Interviewer: The target is UPF0102 protein A3D19_03615, from bacteria: MNQKDVGRLGETIARRYVEHHGYKIIHTNWHCHWGELDIVGSKQKRLYFFEVKTRQTDVLDSVSHHKLKHLFRTIQFYLKKYHHSFENFQVDFIGVELKHDAPKIIHLENVLEERI

The starting minibinder is: MTLRLGFYTRDDDGDLVFLGYNEYNLRSADSERVERIAFRFADLAADDDEEYEYRFSESEDDPNRWLLRIRRVGGDDDDELLIFFHLR

Structure prediction before any mutation:
């Protein structure tokens, strides 16, 4: 399975996880000229930005600072564009590990201080 | 304690536009921790290929409030991100 197929599978698994846990999906793979948002959802009048990372062959990946650097500008642009009635938002991380048996999901909620 | 981050940008007229807020429940926090969090956001907002100006300041009227301004050098006013921190 190539990296494209791995990423697609991981995003599908993450989307199903999000729906199963009661979030309403608003957008998937939303993009602008600064970047991309993997899953945008809502629950109980709060907006959630779910960032998905899928791993198959590299079990010791460090947290990617480069991917996170553009995230907040992309979120800013999304919020400005859509003028949601939701004032409260958070960023969640969903790790999907495909290495052996069934996929393993790690959901980190509200991850703005993951290294603090 | 609760640390609230209010996110704003500017429109073409220079007026603040509210984007939303996020909150964190912290067991303890002081001005040093808020400053470290603010510099983390500044680092995350920066593109490696661009230069950014950062200004972190404490409110003159309230020691539990801070403002972080992030602006790309050479960018338009609507590129500015403002984050108001309020520790409650």
């Amino acid at each position: 399975m190539n990296q494209k197929d791995v990423g697609r599978l991981g995003e599908t698994i993450a989307r199903r996880y999000v729906e199963h846990h009661g979030y309403k999906i608003i957008h998937t793979n939303w993009h602008c000229h600064w970047g991309e948002l993997d899953i945008v959802g809502s629950k109980q009048k709060r907006l959630y930005f779910f960032e998905v990372k899928t791993r198959q062959t590299d079990v010791l990946d460090s947290v990617s600072h480069h991917k996170l650097k553009h995230l907040f500008r992309t979120i800013q642009f999304y919020l400005k564009k859509y003028h949601h009635s939701f004032e409260n938002f958070q960023v969640d991380f969903i790790g999907v590990e495909l290495k052996h048996d069934a996929p393993k999901i790690i959901h980190l909620e509200n991850v703005l201080e993951e290294r603090i | 304690m609760t640390l609230r981050l209010g996110f704003y940008t500017r429109d073409d007229d220079g007026d603040l536009v509210f984007l939303g807020y996020n909150e964190y429940n912290l067991r303890s926090a002081d001005s040093e921790r808020v400053e470290r969090i603010a510099f983390r956001f500044a680092d995350l907002a920066a593109d490696d290929d661009e230069e950014y100006e950062y200004r972190f300041s404490e409110s003159e009227d309230d020691p539990n409030r801070w403002l972080l301004r992030i602006r790309r050098v050479g960018g338009d006013d609507d590129d500015e991100l403002l984050i108001f921190f309020h520790l409650r």

Designer: All structures here are modeled, so every effect on binding is a prediction rather than a measurement.

Interviewer: What does Asn22Met do? On the binder's second strand, Asn22 rests against target Phe89 and hydrogen-bonds to target Asn110.

Designer: It is predicted to stabilize the complex and becomes the baseline. Methionine gives up the hydrogen bond but keeps Phe89 and reaches target Leu112. A flexible, nonpolar side chain probably suits these hydrophobic neighbors.

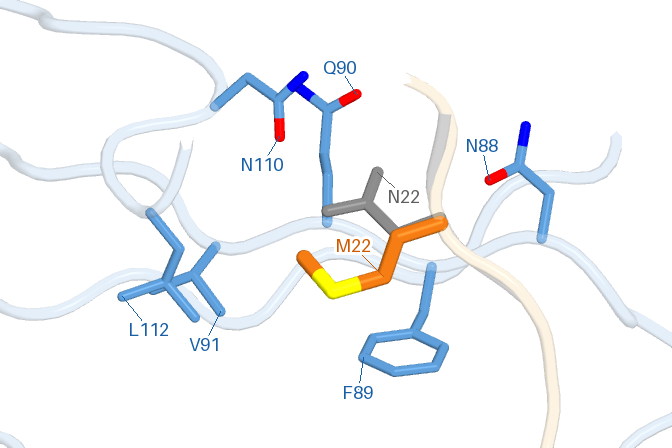
Asn22Met near target Phe89, Asn110 and Leu112, with the old side chain gray, the new one orange and target residues blue. The close-ups each come from a single predicted structure, whose polar contacts are dashed; the text follows the consensus of the predictions, so the two can differ.

Interviewer: And Asn25Leu with Arg36Phe? Asn25, on the same strand, grazes target Glu113, while Arg36, in the first helix, has no lasting target contact.

Designer: Computed binding goes down sharply. Leucine only brushes target Ile116, phenylalanine only brushes target Glu114, and binder Glu23 loses its backbone hydrogen bond to target Asn110. Both hydrophobic groups may find too little to bury against.

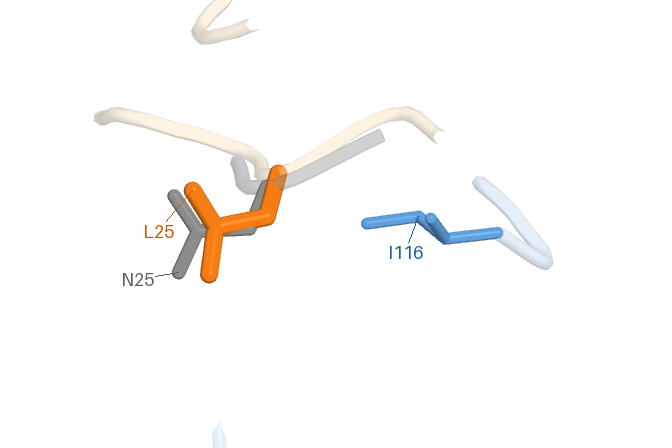
Asn25Leu beside target Ile116.

Interviewer: What about Leu19Met with Glu23Arg, both on the second strand? Leu19 lies against target Leu79 and Lys80, and Glu23 makes that backbone bond.

Designer: The pair is predicted to be strongly deleterious. Methionine keeps leucine's partners and adds target Gln76, but arginine loses the backbone bond and approaches the like-charged target Arg46. This variant cannot separate their effects.

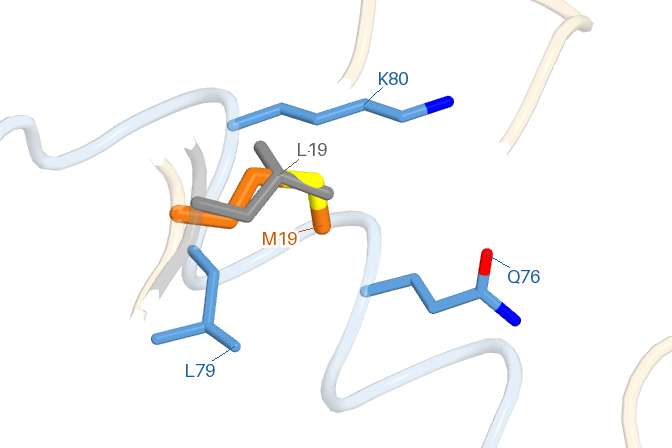
Leu19Met with target Gln76, Leu79 and Lys80.

Interviewer: Tyr24, further along that strand, contacts target Asn110, Leu112 and Glu113. How does Tyr24Asn fare?

Designer: It is predicted to be neutral, so the baseline stays. Asparagine retains only Glu113. New contacts may compensate, including a salt bridge from binder Glu23 to target Arg46 and a backbone hydrogen bond from binder Asn25 to Glu113.

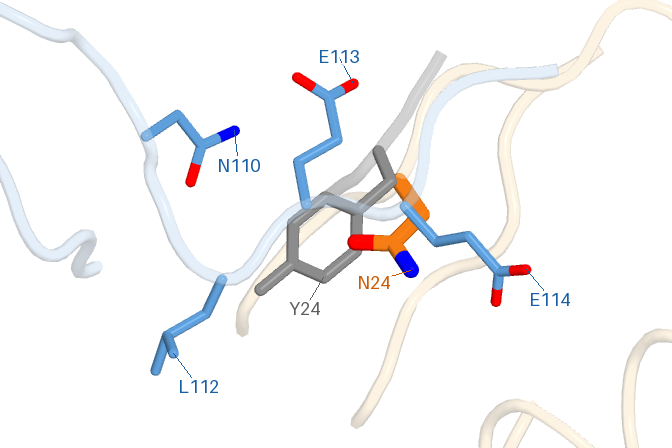
Tyr24Asn among target Asn110, Leu112, Glu113 and Glu114.

Interviewer: And Tyr24Asp, replacing the same ring?

Designer: Computed binding goes down steeply, and the binder shifts position. Aspartate hydrogen-bonds to the backbone of target Glu114 but sits close to target Glu113. Since the similarly sized asparagine is tolerated, charge repulsion is the likely cause.

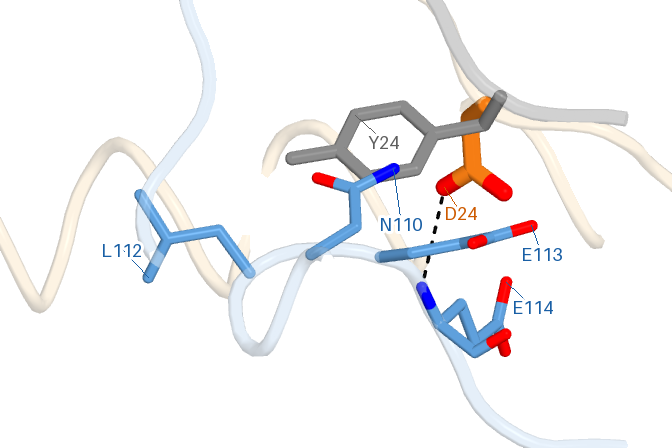
Tyr24Asp among target Asn110, Leu112, Glu113 and Glu114.

Interviewer: In the binder's first helix, Asp43 hydrogen-bonds to target His65 and forms a salt bridge with target Lys69. What happens with Asp43Ser?

Designer: It is predicted to destabilize the complex. Serine barely reaches either residue, presumably because it is shorter and has no charge to pair with the lysine.

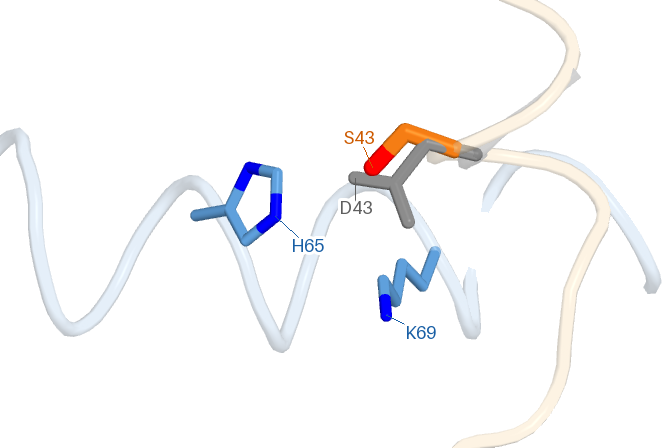
Asp43Ser facing target His65 and Lys69.

Interviewer: How about Phe18Leu with Tyr24Glu? Phe18, on the second strand, leans on target Glu87, and Tyr24 covers target Asn110, Leu112 and Glu113.

Designer: Computed binding goes down. Leucine finds no stable partner. Glutamate touches Glu113 and hydrogen-bonds to the backbone of target Glu114, but lies near that residue's negative charge. Lost packing and repulsion could both contribute.

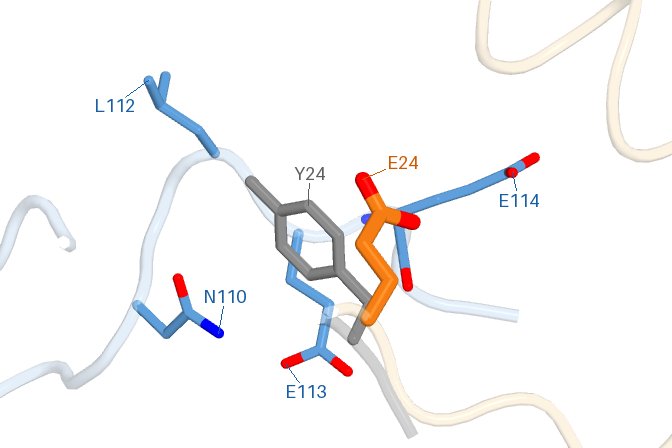
Tyr24Glu with target Asn110, Leu112, Glu113 and Glu114.

Interviewer: What do Leu19Gln and Arg36Asn do together? Leu19 touches target Leu79 and Lys80, while Arg36 has no regular partner.

Designer: They are predicted to destabilize the complex severely, leaving no reliable binding pose. Glutamine may be a poor match for leucine's hydrophobic contact, though Arg36 could matter in ways its contacts don't reveal.

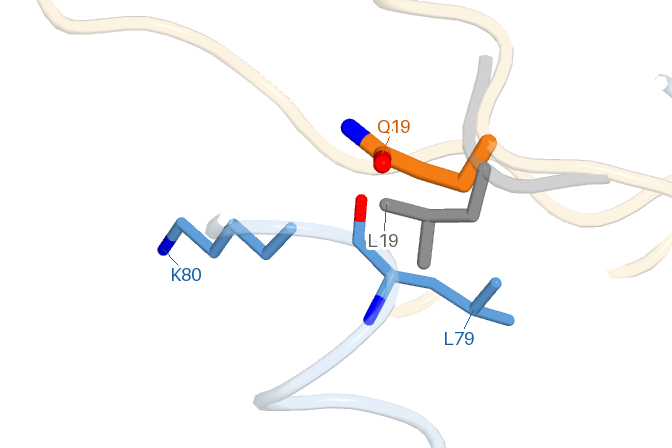
Leu19Gln, overlaid on the baseline pose, near target Leu79 and Lys80.

Interviewer: And Asn25Gly, removing a side chain that just skims target Glu113?

Designer: Computed binding is essentially unchanged. Glycine hydrogen-bonds to Glu113 through its backbone, which suggests the asparagine side chain is dispensable.

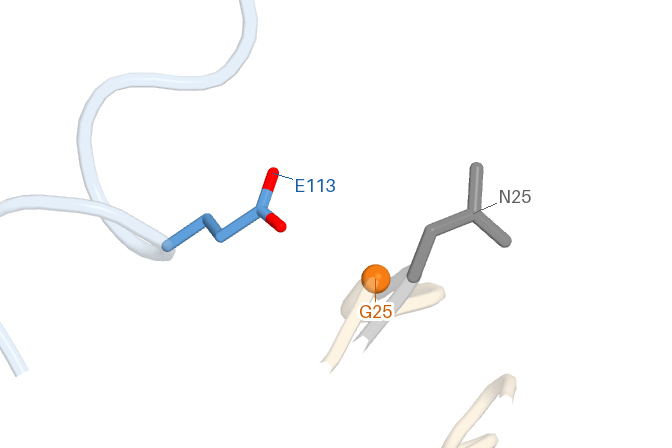
Asn25Gly next to target Glu113.

Interviewer: What about Tyr21Gln with Tyr24Ala? On the second strand, Tyr21 pairs backbone to backbone with target Glu87 and Phe89 and rests on Glu87 and Asn88. Tyr24 meets target Asn110, Leu112 and Glu113.

Designer: The combination is predicted to be deleterious. Glutamine preserves the pairing and adds a hydrogen bond to Asn88. Alanine touches only target Ile116, and binder Glu23 loses its bond to Asn110. I suspect the alanine, but neither mutation is isolated.

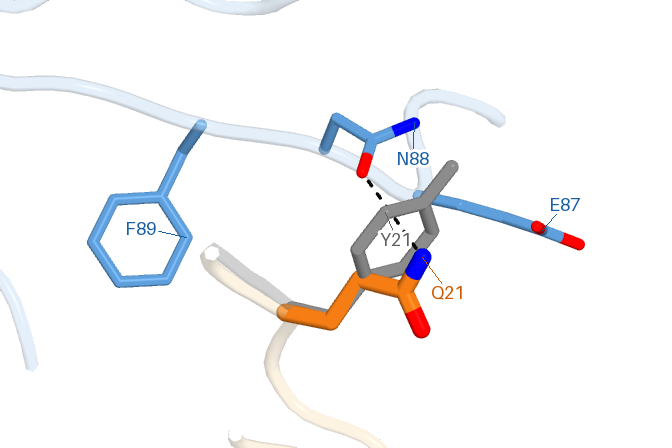
Tyr21Gln along target Glu87, Asn88 and Phe89.

Interviewer: How does Phe18Ile do alone, replacing the ring against target Glu87?

Designer: Computed binding goes down. Like leucine, isoleucine makes no persistent target contact, and a new salt bridge from binder Arg4 to Glu87 does not make up the loss. The ring's reach and flat face seem useful here.

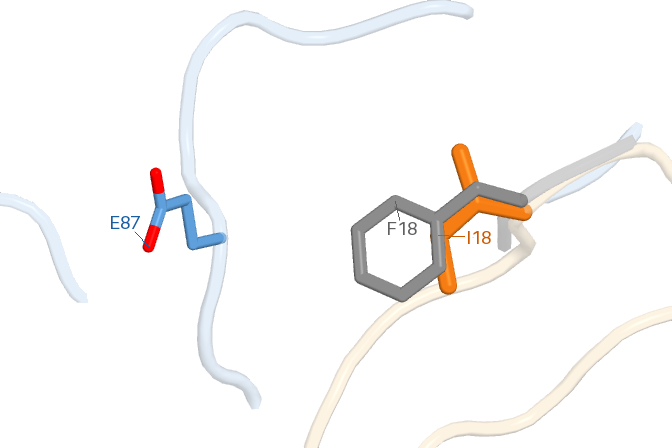
Phe18Ile beside target Glu87.

Interviewer: And Glu23Arg with Asp78Ala? The Glu23 backbone bonds to target Asn110, and Asp78, in a binder loop, lightly touches target Lys80.

Designer: The predicted effect is neutral, so neither is kept. Alanine still grazes Lys80, and arginine again loses the bond and nears target Arg46. That arginine is tolerated here points toward Leu19Met in the earlier loss, unless Asp78Ala compensates.

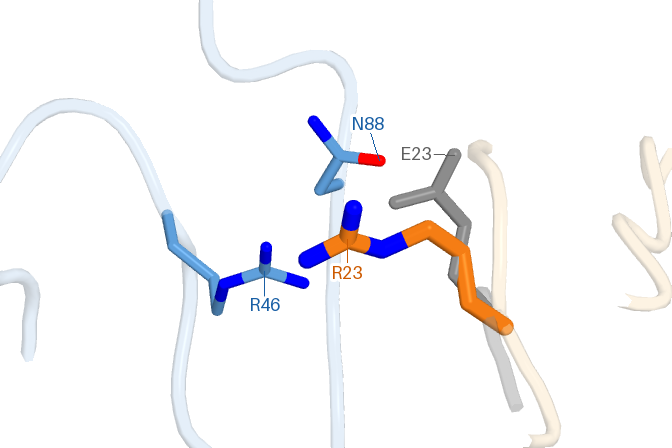
Glu23Arg near target Arg46 and Asn88.

Interviewer: What about Phe7Ile with Asp43Thr? Phe7, on the binder's first strand, contacts target Phe72 and Phe89, while Asp43 engages target His65 and Lys69.

Designer: Computed binding goes down drastically, with no dependable pose. Threonine, like serine, cannot form the salt bridge, which probably accounts for part of this. Isoleucine's share is unknown.

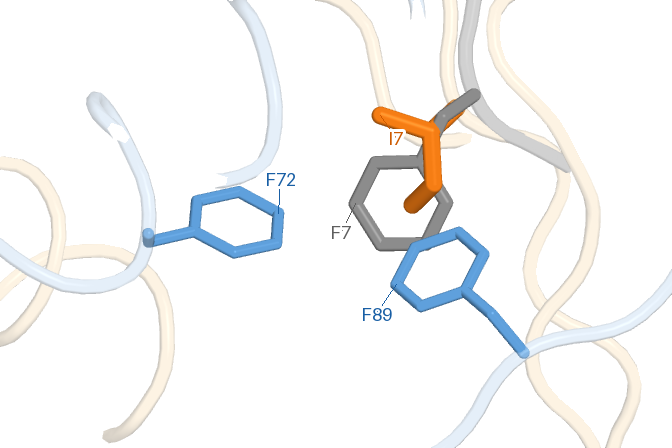
Phe7Ile with target Phe72 and Phe89.

Interviewer: And Leu19Lys with Phe41His? Leu19 sits on target Leu79 and Lys80, and Phe41, in the first helix, on target Phe72.

Designer: This variant is predicted to be highly deleterious and has no convincing placement. Lysine would bring positive charge near Lys80, and histidine would make a hydrophobic contact more polar. Either could be responsible.

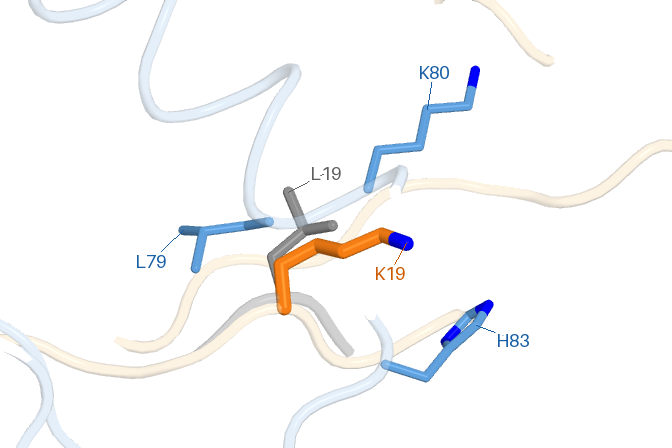
Leu19Lys near target Leu79, Lys80 and His83.

Interviewer: What does Asp43Arg do, at the position bonded to target His65 and Lys69?

Designer: It is predicted to destabilize the complex greatly, and no trustworthy pose emerges. Arginine would turn attraction to Lys69 into repulsion. Together with serine and threonine, it suggests this site needs a negative charge.

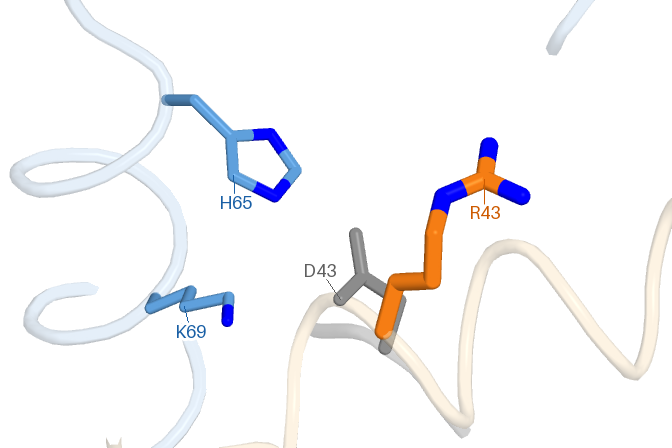
Asp43Arg, overlaid on the baseline pose, facing target His65 and Lys69.

Interviewer: How about Tyr21Gln with Arg40Phe? Tyr21 pairs with the backbone of target Glu87 and Phe89, and Arg40, in the first helix, forms a salt bridge with target Glu114.

Designer: Computed binding goes up, and both mutations join Asn22Met in the baseline. Glutamine again keeps the pairing and hydrogen-bonds to target Asn88. Phenylalanine trades the salt bridge for packing against target His65, Arg115 and Ile116, while binder Tyr24 also reaches Ile116. Burying more surface may outweigh an exposed ion pair, but the credit cannot be divided.

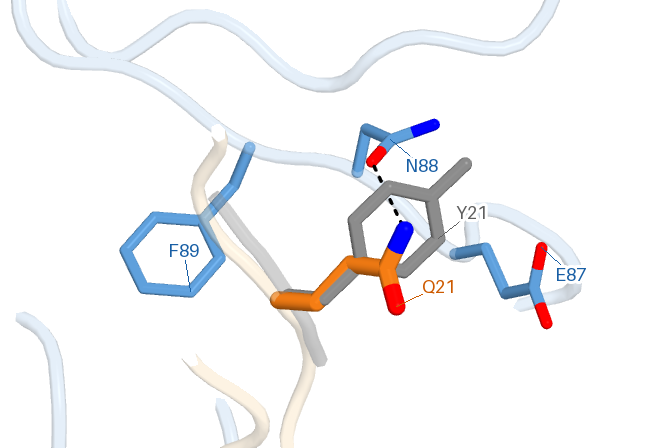
Tyr21Gln beside target Glu87, Asn88 and Phe89.

Interviewer: Tyr24 now contacts target Leu112, Glu113 and Ile116. What happens with Tyr24Thr?

Designer: It is predicted to be severely deleterious, with no well-defined pose. Threonine probably cannot span that surface. Size alone is an incomplete explanation, though, since asparagine is tolerated on the previous baseline.

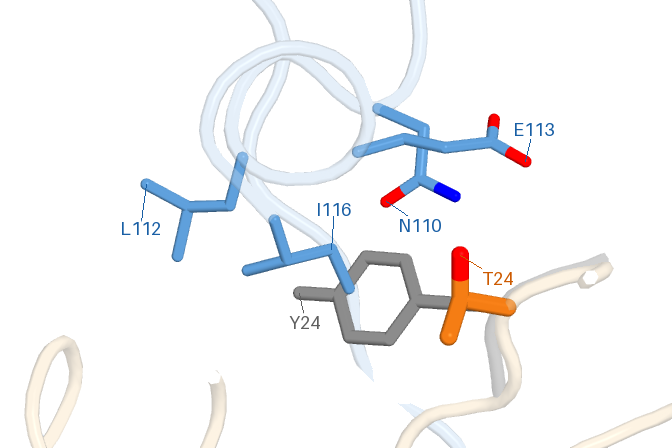
Tyr24Thr, overlaid on the baseline pose, with target Asn110, Leu112, Glu113 and Ile116.

Interviewer: And Glu80Asp, in a binder loop with no sustained target contact?

Designer: Computed binding stays about level, and the baseline stands. Aspartate also makes no steady contact, so shortening the side chain while keeping its charge probably matters little.

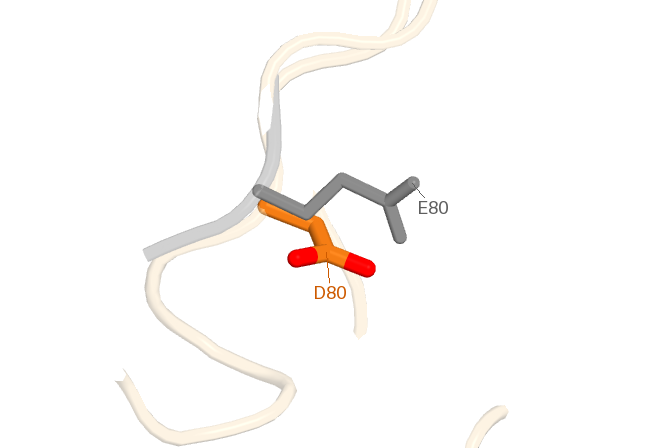
Glu80Asp, with no target residue close enough to show.

Interviewer: What about Phe7Asn with Tyr24Phe? Phe7 lies against target Phe72 and Phe89, and Tyr24 against target Leu112, Glu113 and Ile116.

Designer: The pair is predicted to be beneficial and is carried forward. Asparagine keeps Phe89 and hydrogen-bonds to target Gln76, while binder Met22 moves from Leu112 to Phe72, perhaps filling the vacated space. Phe24 keeps tyrosine's partners and adds target Asn110, so the hydroxyl seems unnecessary. Binder Glu23 also bonds to Asn110 and forms a salt bridge with target Arg46. Either mutation could drive the gain.

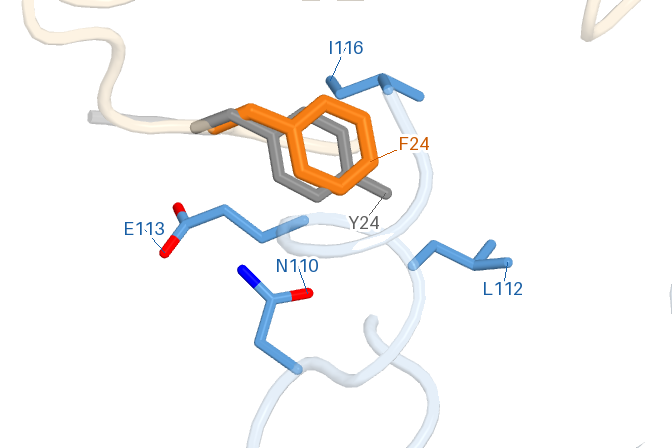
Tyr24Phe among target Asn110, Leu112, Glu113 and Ile116.

Interviewer: Which design is best overall?

Designer: The one with Phe7Asn, Tyr21Gln, Asn22Met, Tyr24Phe and Arg40Phe. Its modeled interface is confident, and its computed binding is far above the starting design's. Its sequence is: MTLRLGNYTRDDDGDLVFLGQMEFNLRSADSERVERIAFFFADLAADDDEEYEYRFSESEDDPNRWLLRIRRVGGDDDDELLIFFHLR

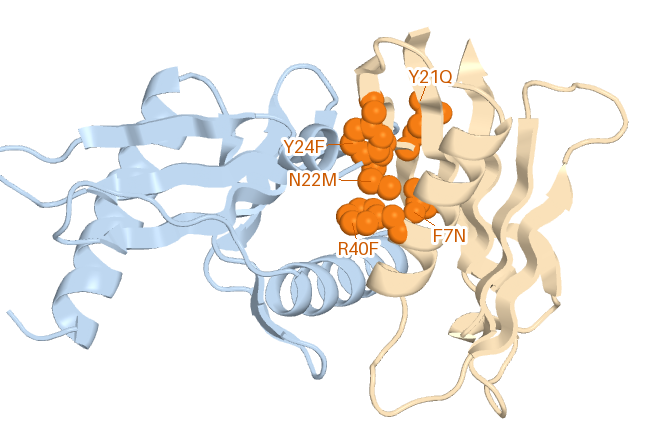
The final complex, with the target pale blue, the binder pale orange and the side chains changed from the start as orange spheres.

Interviewer: So what does this target want from a binder?

Designer: The predictions favor a strand that pairs with the backbone of target Glu87 and Phe89, with nonpolar side chains covering target Phe72, Phe89, Leu112 and Ile116. In the binder, that means methionine at 22 and aromatic rings at 24, 40 and 41, although only the methionine's gain is isolated. They also favor a ring at 18 against target Glu87, and aspartate at 43 facing target His65 and Lys69. Asn7 and Gln21 offer hydrogen bonds to target Gln76 and Asn88, with their individual value uncertain.

Leu19 and Arg36 are safest kept, since every variant changing either is predicted to bind far worse, though always with a second mutation. Binder positions 25 and 80 tolerate the smaller residues tried. The predictions argue against negative charge at 24, near target Glu113 and Glu114, against threonine there, and against removing or reversing the charge at 43.